# A minibinder for the AA1-like domain-containing protein of Diaporthales

The target is an AA1-like domain-containing protein from Diaporthales.

Target sequence: MQISLVAGLALIAGAQAHLWSKPAVKLINRPKENVASNYTWTISDWTANCADSGCFSDFNVSAAAWKTSIPAFSASCSAGPEGAAYQRCDILDDEAETHLVSARLLPSNSTEAGAHLAVSYEFVDPNAEGTYWNYTAFADAPYTHAESGSSRFTVTPSQIWGVA

Starting binder, the first baseline: GSLLVVQVFINIKLGLEIVMLHDVKTDKYYEVKVLGKNVTVTEITKEQQEERIAEIKRKAAEGDDDI

Here is the predicted structure of the unmutated complex.
């Protein structure tokens, strides 16, 4: 299902028409178009373990560029313990001054449900100097105690922030 | 134009979009909330806008959908 701000903006066109100037409408519409078109990130080399000091994870996250709107990124992340604030990842691409990637493990009542990962990618809009966006994805992934098998999965961002 | 976008928030799973605006000509602030096809425009104070932005960011960071 696609939800469009353009359709919503048309519903309030009367006395408020000047509030929906062309540039503002374009800014609002781009994030929805990107998310609606199967933009995904790859998590790789996922490890996540619990010890006396808490539960922690390490992984890489990356995405190809999406059209001209969202730059490619690659980062190496550590997250934890559960409930800690976002921790900055190490940027692995050449754009460290225009990218910020951060990760955390959300609070949980039980490790049996797995780790509740949040990853945030913040970048300068390549088409609008002075604007930046934050895309955040959420995923559940297993704690990997003695587990063999896949350490790779994909996530799709579901929250978007923008500052004009 | 006189209308600046201060902040945008989108939650795809909820079908929720929030746009915070500042009209520099009139020095008025607005919150536009879109939920599905329903659009609400509310005039708010600068202080209310700042508090609302902070609350939304905090809830988003915690994975809290009650915004």
């Amino acid at each position: 299902m696609q939800i469009s701000l353009v359709a919503g903006l048309a519903l309030i066109a009367g006395a408020q028409a000047h509030l929906w100037s062309k540039p503002a409408v374009k800014l609002i519409n781009r994030p929805k178009e990107n998310v609606a078109s199967n933009y995904t990130w790859t998590i790789s080399d996922w490890t996540a373990n619990c010890a006396d000091s808490g539960c922690f994870s390490d992984f890489n996250v990356s995405a190809a560029a999406w059209k001209t709107s969202i730059p490619a990124f690659s980062a190496s992340c550590s997250a934890g313990p559960e409930g800690a604030a976002y921790q900055r990842c190490d940027i692995l691409d050449d754009e460290a001054e225009t990218h910020l990637v951060s990760a955390r493990l959300l609070p949980s009542n039980s490790t049996e449900a797995g780790a509740h990962l949040a990853v945030s990618y913040e970048f300068v809009d390549p088409n609008a100097e002075g604007t930046y966006w934050n895309y955040t994805a959420f995923a559940d992934a297993p704690y990997t105690h003695a587990e063999s098998g896949s350490s790779r999965f994909t996530v799709t961002p579901s929250q978007i922030w923008g500052v004009a | 134009g006189s209308l600046l976008v201060v902040q945008v928030f989108i939650n795809i799973k909820l079908g929720l979009e929030i746009v915070m605006l500042h009209d520099v000509k009139t020095d008025k602030y607005y919150e536009v909330k879109v939920l599905g096809k329903n659009v609400t425009v509310t005039e708010i104070t600068k202080e209310q806008q700042e508090e609302r932005i902070a609350e939304i960011k905090r809830k988003a960071a915690e994975g809290d959908d009650d915004i």

No laboratory test stands behind these pages: the structures, and every effect on binding, are a model's predictions.

## E17Q/Y30P

In the binder's second strand, Glu17 lies against the target's Lys32 and forms a salt bridge with it. Tyr30, in the third strand, has no lasting contact with the target. The edits make residue 17 a neutral glutamine and residue 30 a proline.

This variant is predicted to bind worse, so the baseline stays. The model finds no reliable placement for it, and no new contacts can be read. Losing the charge pair may contribute, but the two edits were not separated.

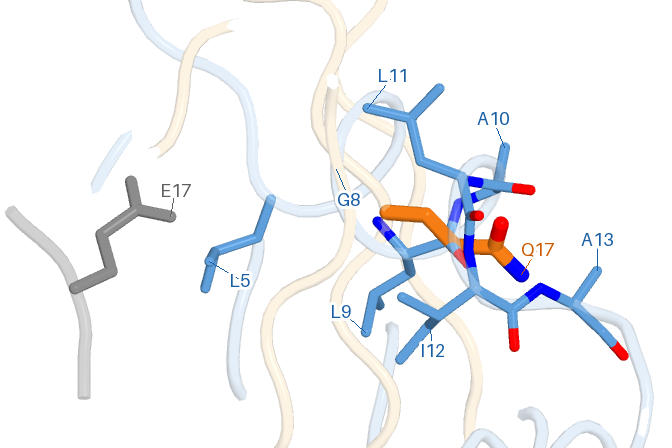
Close-up of binder edit E17Q laid onto the baseline's pose, with the old side chain gray, the new one orange and target residues, including Leu9 and Ile12, blue. Dashes in these pictures mark polar contacts in a single prediction; a bond that most other predictions lack is treated as absent in the text.

## K13E/E17Y/K57L

Three binder residues change. Lys13, in a loop, rests against target Ser158; Glu17 pairs with target Lys32; and Lys57, in the helix, lies along target Trp161. They become glutamate, tyrosine and leucine.

The model expects worse binding, and the baseline is kept. Again the binder has no dependable position on the target. Two positive charges and one negative charge are altered at once, so the contacts cannot show which edit matters.

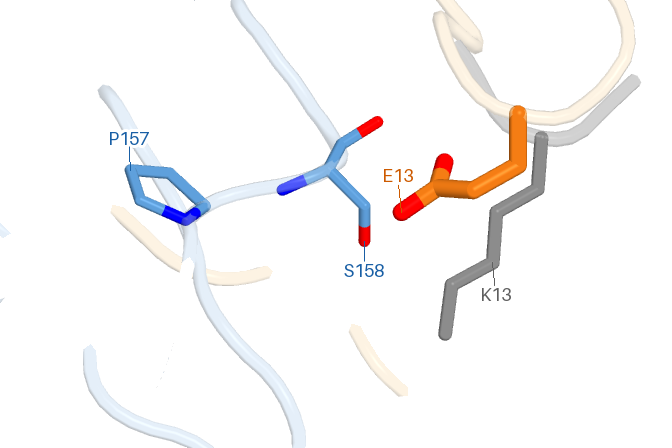
Close-up of binder edit K13E laid onto the baseline's pose, near target residues Pro157 and Ser158.

## F9L

Phe9 sits in the binder's first strand, its ring against the target's Gln159 and Trp161. This single edit replaces it with leucine, which is still greasy but has no ring.

The variant is predicted to bind worse and is not carried forward. No trustworthy pose emerges. A likely reason is the loss of the aromatic surface that faced Trp161.

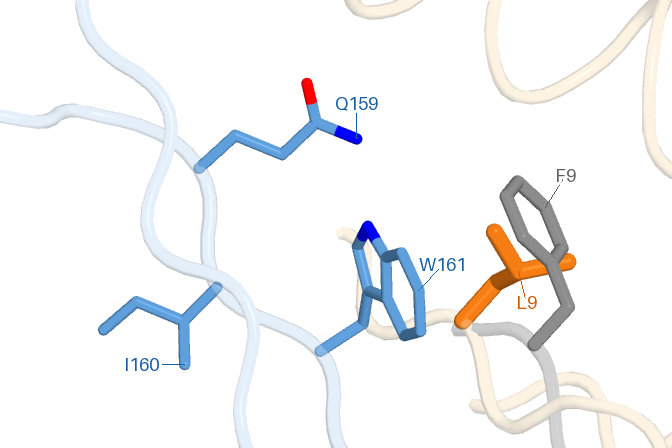
Close-up of binder edit F9L, with target residues Gln159, Ile160 and Trp161.

## E17M/I53D

Glu17, the partner of target Lys32, becomes methionine, which is long and uncharged. In the binder's helix, Ile53 becomes aspartate; the isoleucine has no steady contact with the target.

Predicted binding is worse, and the baseline holds. The variant's placement is too uncertain to reveal new contacts, so they explain neither the result nor each edit's share in it.

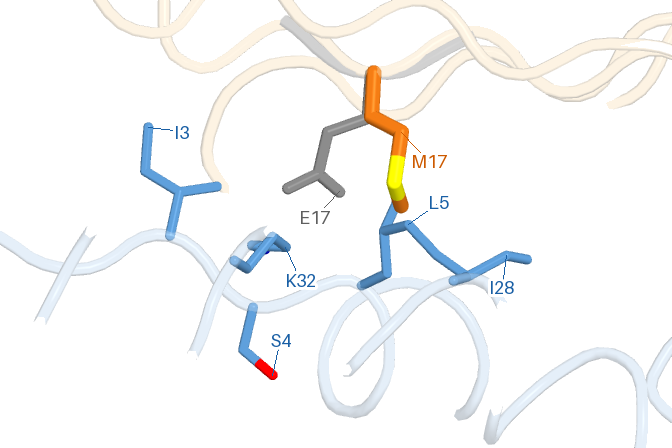
Close-up of binder edit E17M laid onto the baseline's pose, with target residues including Ile28 and Lys32.

## F9V

Phe9 is edited again, alone, this time to valine. The phenylalanine covers target Gln159 and Trp161; valine is smaller than leucine and also lacks a ring.

This variant, too, is predicted to bind worse, leaving the baseline in place. The model cannot settle its pose. As with leucine, the missing ring is a plausible cause.

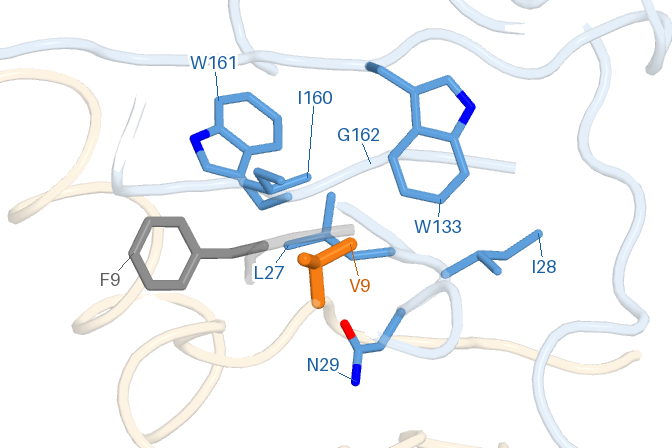
Close-up of binder edit F9V, with target residues including Ile160, Trp161 and Gly162.

## E62K

Glu62, late in the binder's helix, only grazes the target's Arg104 and Leu106. The edit to lysine reverses its charge.

Predicted binding is about the same, and the baseline is retained. Lys62 grazes the same two residues, while the binder's Val41 gains a contact with target Gln16. A side chain this lightly engaged probably has little influence, whatever its charge.

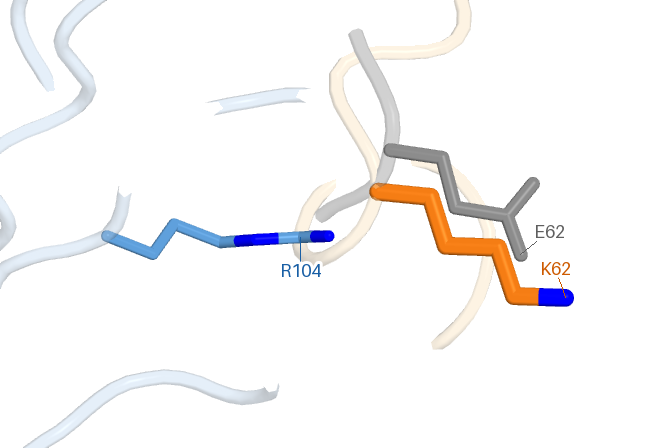
Close-up of binder edit E62K beside target residue Arg104.

## F9Y

Here Phe9, still resting on target Gln159 and Trp161, becomes tyrosine. The edit keeps the ring and adds a polar hydroxyl.

The variant is predicted to bind far better and becomes the new baseline. Tyr9 keeps both contacts and adds a hydrogen bond to Gln159. The pose also shifts: binder Lys57 gains a hydrogen bond to target Tyr132, and the backbone of binder Glu62 gains one to Arg104. Tyrosine probably suits this spot because it offers both an aromatic face and a polar group.

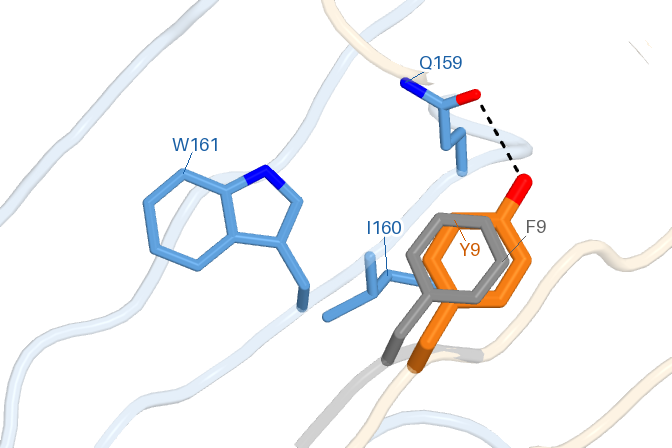
Close-up of binder edit F9Y, with target residues Gln159, Ile160 and Trp161.

## T26Y/A61L

Thr26, in a binder loop, has no steady contact with the target. Ala61, in the helix, sits against target Tyr86, and its backbone hydrogen-bonds to Arg104. The edits introduce tyrosine and leucine.

The model predicts worse binding, so the baseline does not change. Tyr26 still finds no partner, and Leu61 makes only slight contact with Tyr86 and Arg104. Binder Leu3 gains target Leu19, but Ile12 loses Val35 and the backbone of Ala60 loses its hydrogen bond to Gln159. Leucine's extra bulk may fit poorly at position 61, though T26Y came with it.

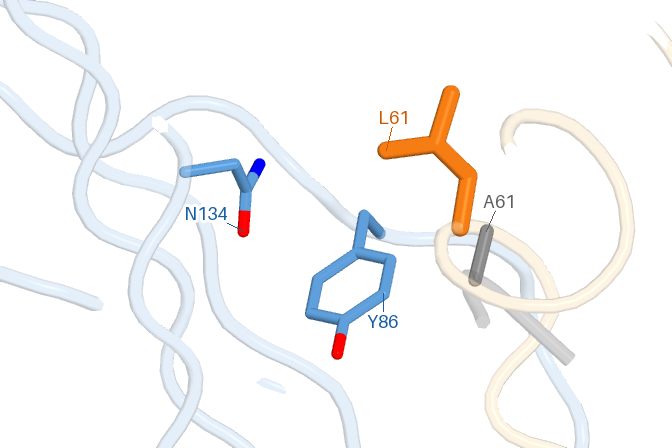
Close-up of binder edit A61L, with target residues Tyr86 and Asn134.

## L3W/I12Y

Leu3, in the binder's first strand, rests on target Trp20. Ile12, in the loop after that strand, sits on target Val35 and Ser158 and shares a backbone hydrogen bond with Ser158. Both become large aromatics.

This variant is predicted to bind worse and is dropped. Trp3 has no steady contact. Tyr12 keeps the backbone bond, hydrogen-bonds to the backbone of Lys32, and touches Lys32, Ala36, Ser158 and Ile160. Yet the pose shifts, and binder Val5, Ile10 and Glu17 lose contacts with Leu27, Ile160 and Lys32. The added bulk may disturb its neighbors, but the edits cannot be judged separately.

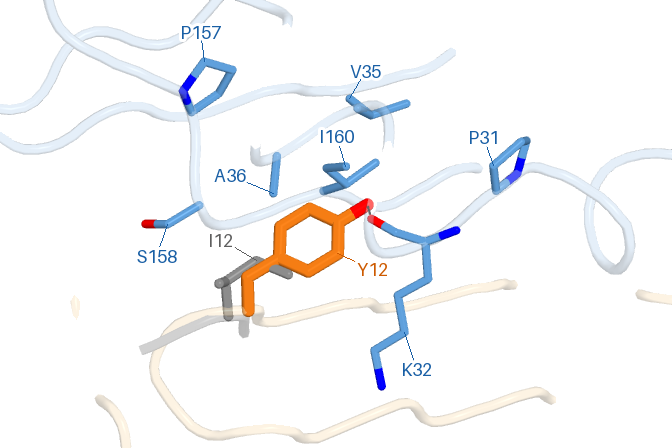
Close-up of binder edit I12Y, with target residues including Lys32, Val35 and Ser158.

## Q7F/G63H

Gln7, in the binder's first strand, just reaches target Gly162. Gly63, in the loop after the helix, just reaches Arg104. They become phenylalanine and histidine.

The pair is predicted to bind better and forms the new baseline. Phe7 now covers Trp161 and Val163, and His63 lies on Leu106 and Phe138. Binder Leu3 and Ala60 gain Leu19 and Gln159, while Ile10 loses its packing on Ile160 and Glu62 its backbone bond to Arg104. Larger rings on a greasy surface probably help, though the edits' shares are unknown.

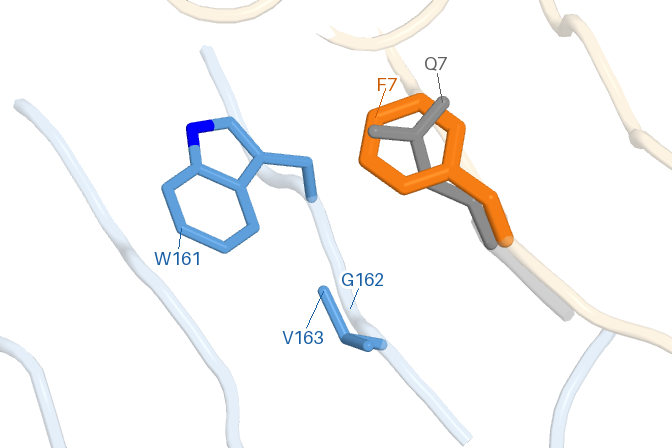
Close-up of binder edit Q7F, with target residues Trp161, Gly162 and Val163.

## V41M/A60I

Val41, in the binder's fourth strand, has no steady contact with the target. Ala60, in the helix, rests on target Gln159. The edits bring in methionine and isoleucine, both larger.

Predicted binding is worse, and the baseline remains. Met41 is still without a partner, while Ile60 trades Gln159 for Trp161. The bulkier residue may crowd the helix against the target, but V41M could also play a part.

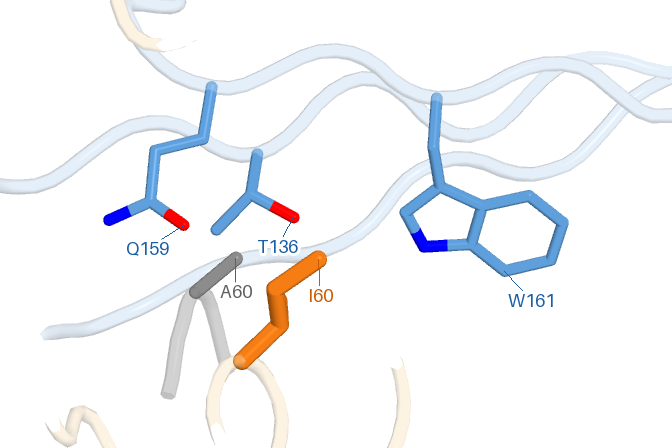
Close-up of binder edit A60I, with target residues Thr136, Gln159 and Trp161.

## L3F/K57L/E62Y

Leu3 rests on target Leu19, Lys57 lies along Trp161, and Glu62 grazes Arg104 and Leu106. These binder residues become phenylalanine, leucine and tyrosine.

The variant is predicted to bind about as well as the baseline, which is kept. Phe3 only brushes Ser21, Leu57 stays on Trp161, and Tyr62 skims Ala85 and Arg104. The pose shifts; binder Ile10 regains Ile160, while Ala60 and Ala61 lose Gln159 and Tyr86. These gains and losses may roughly cancel.

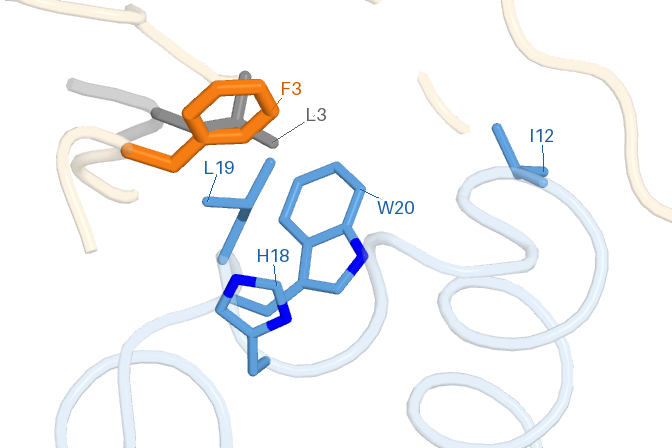
Close-up of binder edit L3F, with target residues including His18, Leu19 and Trp20.

## V39Y/A60L/E62F

Val39, in the binder's fourth strand, makes no steady contact. Ala60 sits on target Gln159, and Glu62 grazes Arg104 and Leu106. The replacements are tyrosine, leucine and phenylalanine.

The model predicts worse binding, so nothing is carried forward. Tyr39 gains no steady contact, but Leu60 reaches both Gln159 and Trp161, and Phe62 lies on Arg104. The pose shifts and binder Ile12 loses Val35. More contact at the edited helix positions does not explain the poorer result.

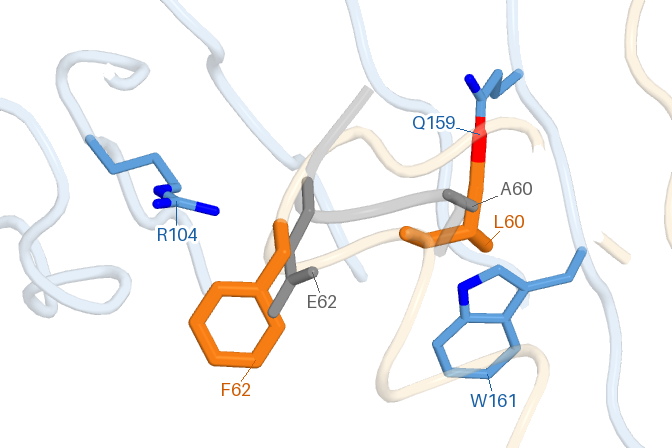
Close-up of binder edits A60L and E62F, with target residues Arg104, Gln159 and Trp161.

## G1L/F7S/K13Y

Gly1, at the binder's start, grazes target His18. Phe7 covers Trp161 and Val163, and Lys13 rests on Ser158. They become leucine, serine and tyrosine.

This variant is predicted to bind far worse, and the baseline stands. Leu1 finds Ala24 and Tyr13 keeps Ser158, but Ser7 touches only Val163. With a shifted pose, binder Leu3, Val5 and Ala60 lose Leu19, Ala24 and Gln159. Small, polar serine probably covers the greasy surface poorly, although three edits share the outcome.

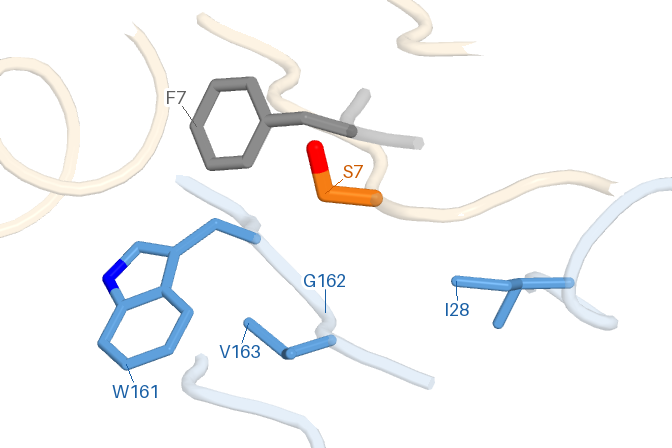
Close-up of binder edit F7S, with target residues including Trp161 and Val163.

## E17K/A60F

Glu17 holds its salt bridge to target Lys32, and Ala60 rests on Gln159. The edits place a lysine at 17 and a phenylalanine at 60.

Predicted binding is far worse, and the baseline is unchanged. The model gives no dependable pose. Lysine would bring like charge toward Lys32, a possible cause, but A60F may matter as much.

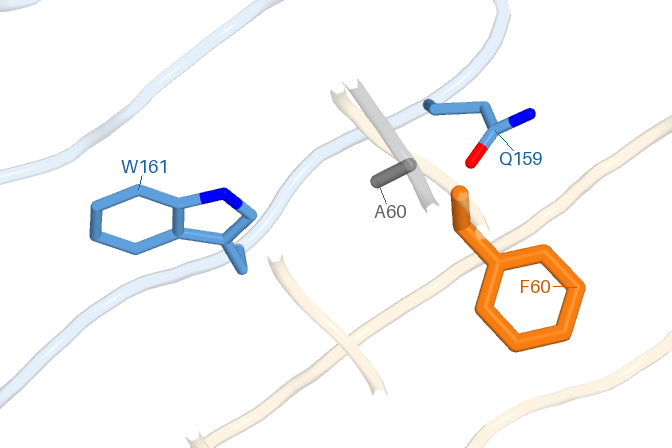
Close-up of binder edit A60F laid onto the baseline's pose, with target residues Gln159 and Trp161.

## I10L/E17V/V32I

Ile10, in the binder's first strand, sits on target Pro31 and Lys32 and shares a backbone hydrogen bond with Ile160. Glu17 pairs with Lys32, and Val32, in the third strand, lacks steady contact. They become leucine, valine and isoleucine.

The variant is predicted to bind better and becomes the baseline. Leu10 keeps its contacts and adds packing on Ile160; Ile32 reaches Leu19; Val17 merely grazes Ile28, without the salt bridge. The backbones of binder His63 and Asp64 gain hydrogen bonds to Gln159, and Asp64 replaces His63 against Phe138. Added greasy contact may outweigh the lost charge pair, but the three effects are not separated.

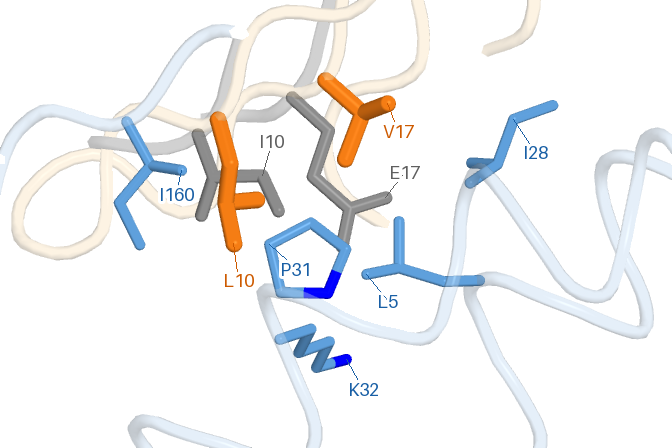
Close-up of binder edits I10L and E17V, with target residues including Ile28, Lys32 and Ile160.

## The best design overall

The best design is this last baseline, carrying F9Y, Q7F/G63H and I10L/E17V/V32I. It is predicted to bind far better than the starting binder.

Final binder: GSLLVVFVYLNIKLGLVIVMLHDVKTDKYYEIKVLGKNVTVTEITKEQQEERIAEIKRKAAEHDDDI

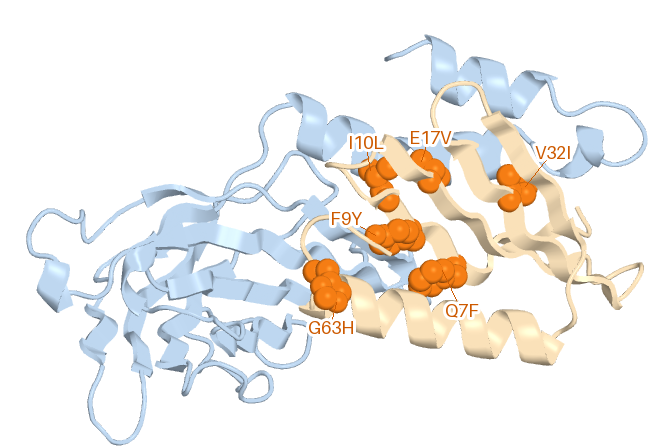
The whole final complex, with the target pale blue, the binder pale orange and the side chains that differ from the start shown as orange spheres.

## What this target wants from a binder

The predictions favor a binder whose first strand lies along the target's 158–164 stretch. In the final model, binder residues 6, 8, 10 and 12 share backbone hydrogen bonds with Ala164, Gly162, Ile160 and Ser158.

Position 9 gives the clearest lesson, because each edit there was made alone: keep an aromatic ring and add a hydroxyl, as tyrosine does, to meet Trp161 and Gln159. Leucine and valine are disfavored. Position 7 appears to want a large aromatic over Trp161 and Val163, and position 10 a greasy side chain near Pro31 and Ile160; both lessons come from combined edits.

Ile12 is best left alone, since its change to tyrosine, made alongside L3W, came with worse predicted binding. In the helix, small residues seem safest at 60 and 61: every variant enlarging either alanine fared worse, though always with other edits. Position 62 looks tolerant of a charge swap.

Position 17 calls for caution. Glutamate can pair with Lys32, yet valine belongs to the best design, so the salt bridge is not essential in every setting. Glutamine, tyrosine, methionine and lysine all appeared in poorer variants, never alone. Overall, the predictions favor greasy and aromatic cover along the first strand, and advise against bulk where the helix sits close.